# Mutations in a nanobody against a Spo0A domain protein

The target is a sporulation initiation factor Spo0A C-terminal domain-containing protein from Lachnospiraceae.

Target sequence: MHKYQSYERELKKILIHMGITPNYRGYDYIVLAIQLSFENPARLQYVTKELYPVIGKKYRTDWRAVEHSIRVTILRSWESDPTRFEKFLGMRNKEKPSAGKFLAALYAYLLIEFEEEAI

Starting nanobody, numbered sequentially rather than by an antibody scheme: QVQLVESGGGLVQPGGRLRLSCAASGFTRRLLSTQWYRQSPGTERELVAAIYRFKSPPDYGDSVKGRFTISRDNAKTTVYLEMNSLKPEDTATYYCSAADVYNDYWGRGTQVTVSS

Computed backbone of the complex, before any changes:
Amino acid sequence: MHKYQSYERELKKILIHMGITPNYRGYDYIVLAIQLSFENPARLQYVTKELYPVIGKKYRTDWRAVEHSIRVTILRSWESDPTRFEKFLGMRNKEKPSAGKFLAALYAYLLIEFEEEAI
Amino acid sequence: QVQLVESGGGLVQPGGRLRLSCAASGFTRRLLSTQWYRQSPGTERELVAAIYRFKSPPDYGDSVKGRFTISRDNAKTTVYLEMNSLKPEDTATYYCSAADVYNDYWGRGTQVTVSS
């Protein structure tokens, strides 16, 4: 069984728990961003060149609109419950989460969690 | 069942030191962070230190920076708080707290008293 394919259910549960729901454009972009990162982790190092444009092509929009939608979605979640973000991402007080840092942290969590699922 | 158990509290003179331990057991999900909080009667609970799974360095409350150190032993699932140069103002009940992606957990606390 392909370990990384089983992560998608948990990813969606985490997002919904954070108040990031399917009715927001950012939700779909985050789900695809994580999928693309499991396919090629190097994309997380070059988000504006290797990640957001690929998402933009699928949704017929440019990469800046993709990044903006992800940022707005994350900011809304952070403003509603900053403590959850601090505990999850390890952010310093008063720092807003960046889209890239959020995606990288979420990917790292899922990668490690699903490597040890067999325990 | 999920448990956080604090130990190492006690009575110590000003300028002394203590090491608190927080042992975690029964967790089915990975912990993202572990924190130490403290509370004196009549005050709000305050963050003392926090250590994170995916971020470094740890965070400290302003009143304890340079005197306290939080560390983790992943092999034993234990988080420590080294407290040096203790002051009467450090007297409080110290609580261990931990978070996974969904929930927060709390220990019962351990008393630290700094008195002449």

All structures and binding effects here are predicted by computation, and none has been measured.

1. The binder's L32, in CDR1, rests on target F88 and Y109. Its Y102, in CDR3, touches target K13, I14 and H17 and hydrogen-bonds to E10 and H17. What do L32G and Y102F do? Predicted binding is reduced, so the starting design remains the running best. No reliable pose emerges, perhaps because glycine leaves no side chain against the target's aromatic rings.

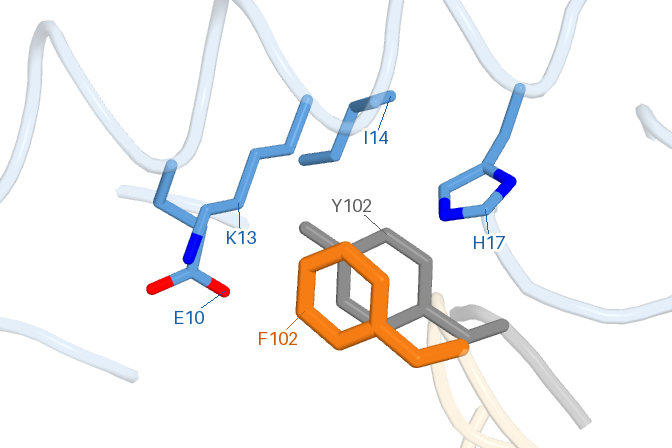
Y102F beside target E10, K13, I14 and H17, with the old side chain gray, the new one orange and target residues blue. Here and below, any dashes link polar atoms that lie close in one sampled model; the text counts only contacts that most of the models share.

2. In CDR2, R53 grazes target I112, F54 lies against target A108, Y109 and I112, and K55 meets target G90. In CDR3, V101 contacts target I14, F88 and Y109. How does a mutant with R53K, F54D, K55H and V101S fare? It scores below the running best. Its placement is uncertain, but aspartate and serine probably suit these hydrophobic surfaces poorly.

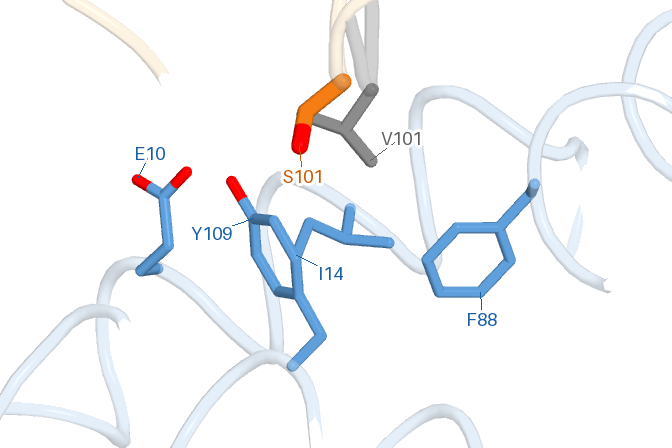
V101S, laid onto the earlier design's pose, with target E10, I14, F88 and Y109.

3. CDR1's R30 touches target I112 and forms salt bridges with E113 and E116, while binder L32 sits on target F88 and Y109. What follows from R30Y and L32Y? The mutant is expected to be a much weaker binder. It has no dependable pose, and the bulky rings may crowd this loop's contact surface.

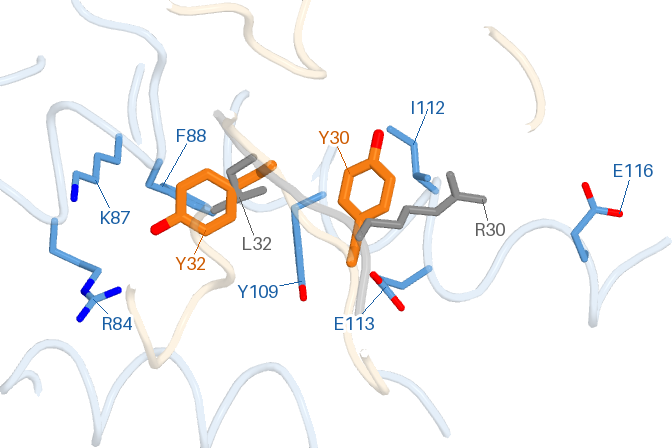
L32Y and R30Y with target R84, K87, F88, Y109, I112, E113 and E116.

4. What if the same salt-bridging arginine and ring-contacting leucine undergo R30P and L32V? Predicted binding is improved, and this mutant becomes the running best. P30 lies against target Y109, I112 and E113, and V32 keeps target F88 and Y109. Binder R53 settles onto target I112, while Y102 loses its backbone hydrogen bond to target H17. Compact side chains and a stiffer loop may outweigh the lost salt bridges.

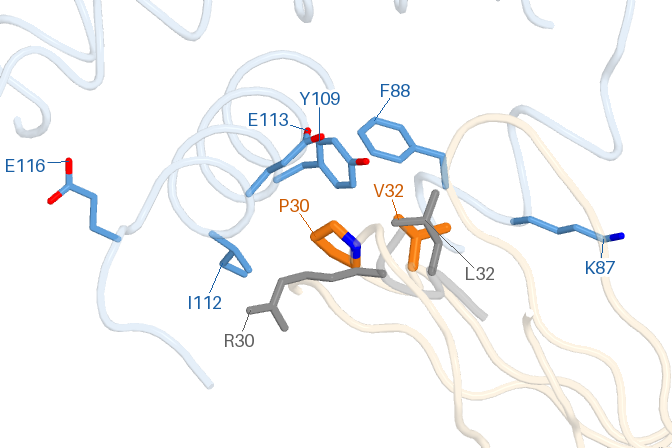
R30P and L32V with target K87, F88, Y109, I112, E113 and E116.

5. S33 in CDR1 touches target K87 and hydrogen-bonds to its backbone, while binder K55 now has no lasting contact. How do S33V and K55R affect the design? It scores far below the running best, and cannot be placed reliably. Valine cannot make serine's side-chain hydrogen bond, which might matter with these particular neighbours, but the cause is unclear.

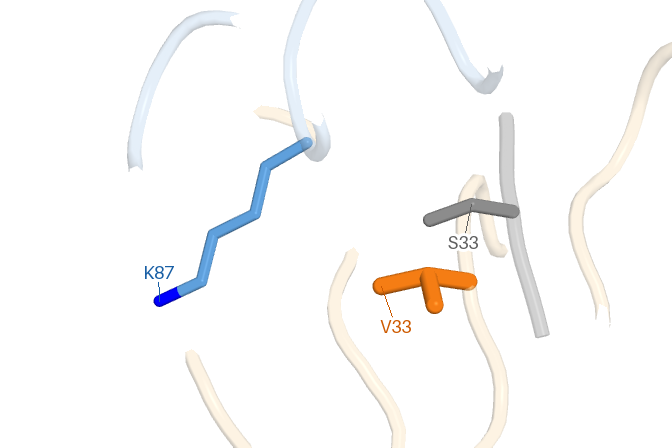
S33V beside target K87.

6. In CDR1, R29 lies near the like-charged target K13, and Q35 brushes target K87. In CDR2, R53 and D59 contact target I112 and R92, respectively. What comes of R29N, Q35E, R53I and D59I? Predicted binding is greatly reduced. Without a trustworthy pose, the loss cannot be traced to any one mutation.

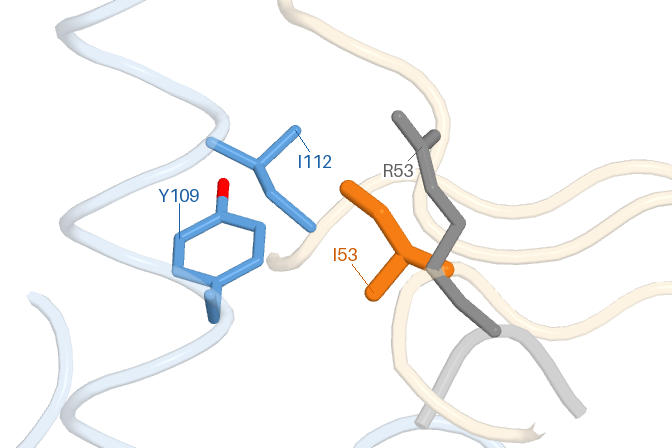
R53I beside target Y109 and I112.

7. Binder V32 rests on target F88 and Y109, and CDR3's A99 on target K87. Do V32L and A99S help or hurt? The mutant is expected to be a weaker binder. L32 keeps both rings and adds target K87, which S99 also touches, so the contacts do not explain the decline.

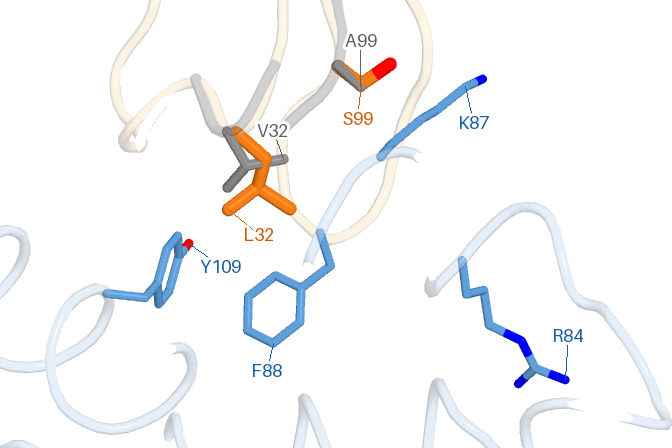
V32L and A99S with target R84, K87, F88 and Y109.

8. Binder F54 covers target A108, Y109 and I112. Binder Y102 now touches target H17, hydrogen-bonds to E10 and has a backbone hydrogen bond with R84. Where do F54Y and Y102W leave the design? It scores far below the running best. No convincing pose is found, and both sites may have little room for a larger side chain.

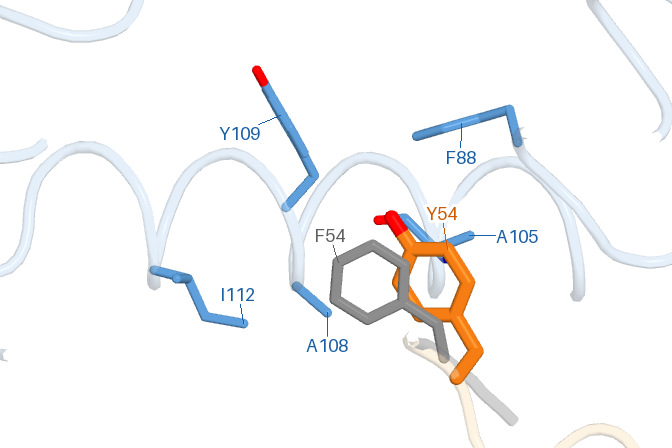
F54Y, laid onto the earlier design's pose, with target F88, A105, A108, Y109 and I112.

9. Binder V32 contacts target F88 and Y109, and binder V101 contacts target I14 and Y109. What is the effect of V32T and V101I? Predicted binding is essentially unchanged, and neither mutation is kept. T32 retains the packing and hydrogen-bonds to the backbone of target K87, while I101 adds target M18 and F88. The cost of burying a hydroxyl may offset these extra contacts.

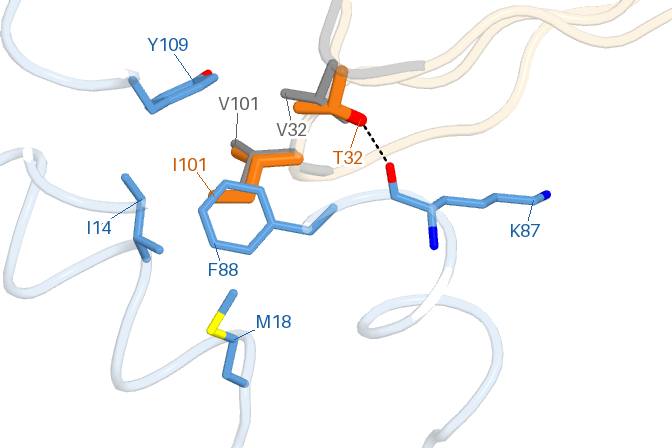
V101I and V32T with target I14, M18, K87, F88 and Y109.

10. In CDR3, D100 has a backbone hydrogen bond with target R84, and D104 forms salt bridges with target R84 and K87. What happens with D100Q and D104S? A much weaker binder is expected. The pose is unresolved, but removing negative charge opposite these basic residues is a plausible cause.

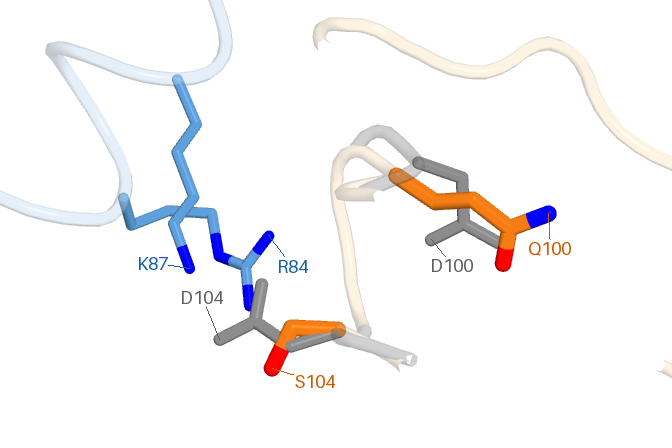
D104S and D100Q, laid onto the earlier design's pose, with target R84 and K87.

11. CDR2's S56 skims target L89 and G90, while binder D104 pairs with target R84 and K87. How do S56G and D104E compare with the running best? The mutant scores far below it, with no reliable placement. Since the charge is preserved, glutamate's extra length or a looser CDR2 may be responsible.

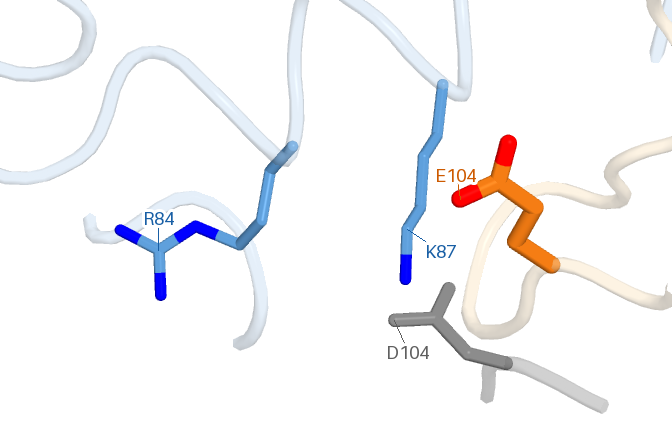
D104E beside target R84 and K87.

12. Binder P30 lies on target Y109, I112 and E113, and binder F54 on target A108, Y109 and I112. What do P30K and F54V bring? Predicted binding is sharply reduced, and the pose is uncertain. Lysine gives up proline's rigidity, and valine may be too short to reach the target helix.

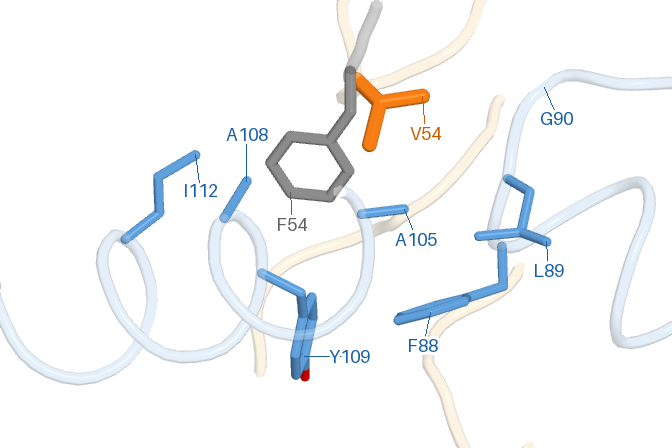
F54V with target F88, L89, G90, A105, A108, Y109 and I112.

13. CDR2's Y52 leans on target G90, and binder Y102 engages target E10, H17 and R84. How does the design respond to Y52D and Y102H? It is expected to be a far weaker binder. No clear binding mode appears, and the smaller, more polar side chains probably sacrifice packing.

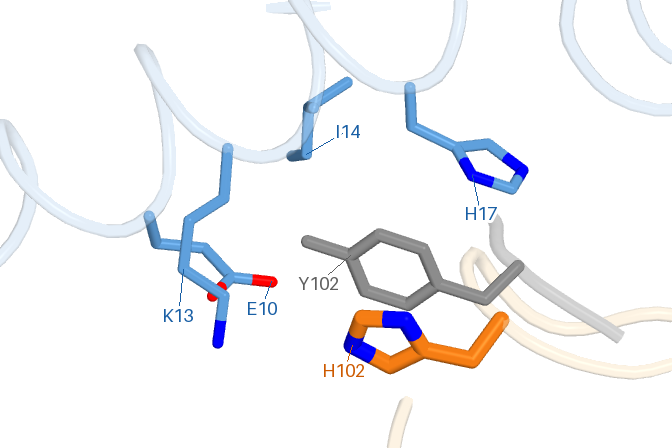
Y102H, laid onto the earlier design's pose, with target E10, K13, I14 and H17.

14. Binder R53 touches target I112, F54 covers target A108, Y109 and I112, K55 lacks a steady partner, and Y102 engages target E10, H17 and R84. What results from R53L, F54L, K55R and Y102F? The mutant scores above the running best and replaces it. L53 keeps target I112, L54 meets target A105, A108 and Y109, and R55 hydrogen-bonds to the backbone of target G90. F102 loses the hydrogen bonds but rests on target K13, I14 and H17. Binder R29 gains a salt bridge with target E113, while A99 leaves target K87. A better hydrophobic fit seems likely, though no single mutation can take the credit.

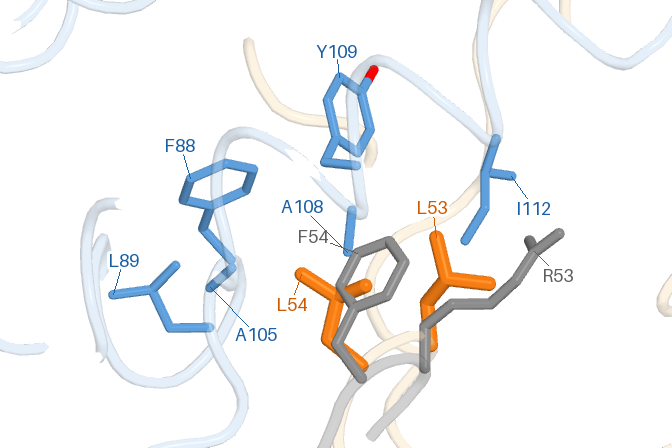
F54L and R53L with target F88, L89, A105, A108, Y109 and I112.

15. Binder R29 now forms salt bridges with target E10 and E113, and Q35 grazes target K87. Binder Y52 touches target G90 and hydrogen-bonds to E86, while F102 lies on target K13, I14 and H17. What do R29L, Q35R, Y52W and F102W do? Predicted binding is greatly reduced. With no dependable pose, lost salt bridges and oversized rings are only possible explanations.

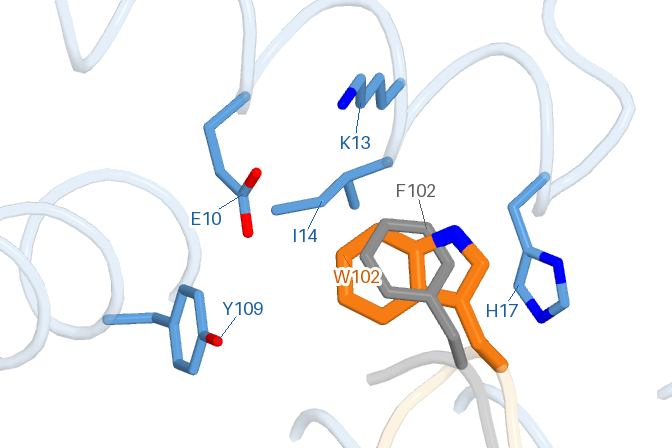
F102W, laid onto the earlier design's pose, with target E10, K13, I14, H17 and Y109.

16. Binder S33 now touches target K87 without a hydrogen bond, and CDR2's P57 has no lasting contact. How do S33V and P57G fare? Predicted binding is improved, and both mutations are kept. V33 rests on target K87, and G57 just reaches target R92. Unlike in mutant 5, valine displaces no hydrogen bond, and glycine may let CDR2 adjust. Both mutations from mutant 5 are now present, suggesting that their effects depend on their surroundings.

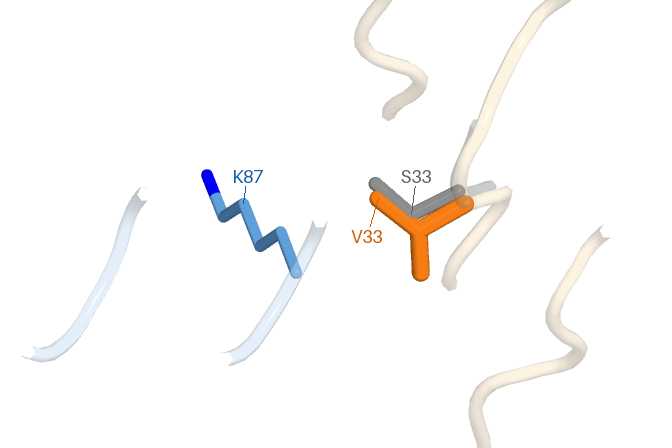
S33V beside target K87.

Mutant 16 is the overall best and is expected to be a far stronger binder than the starting design. It carries R30P, L32V, S33V, R53L, F54L, K55R, P57G and Y102F, and its interface is modelled with confidence.

Final sequence: QVQLVESGGGLVQPGGRLRLSCAASGFTRPLVVTQWYRQSPGTERELVAAIYLLRSGPDYGDSVKGRFTISRDNAKTTVYLEMNSLKPEDTATYYCSAADVFNDYWGRGTQVTVSS

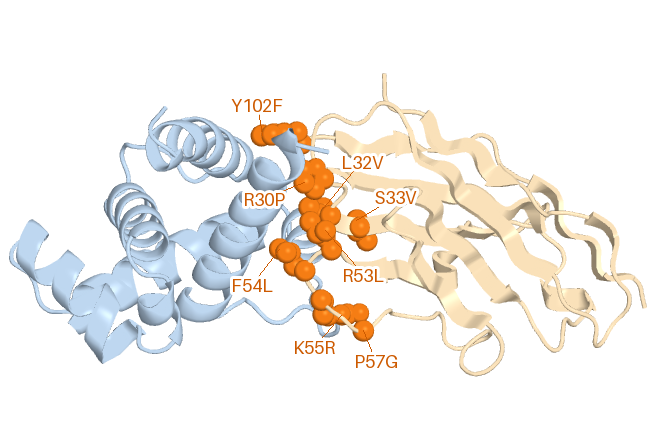
The final complex, with the target pale blue, the binder pale orange and side chains that differ from the start as orange spheres.

The predictions favor modestly sized hydrophobic side chains over target F88, A105, A108, Y109 and I112, supplied by binder P30, V32, L53 and L54. Binder V101 and F102 extend this packing to target K13, I14 and H17, while binder V33 rests on target K87. Around that core, the favored design pairs binder R29 with target E10 and E113, binder D104 with target K87, and binder Y52 and R55 with the target loop at G90.

Because every mutant combines mutations, the cautions are tentative. In the binder, the predictions disfavor glycine or tyrosine at 32, polar or short side chains at 54, serine at 101, tryptophan or histidine at 102, and replacing R29, Y52 or D104. Overall, they appear to reward a close fit more than added bulk or extra contacts.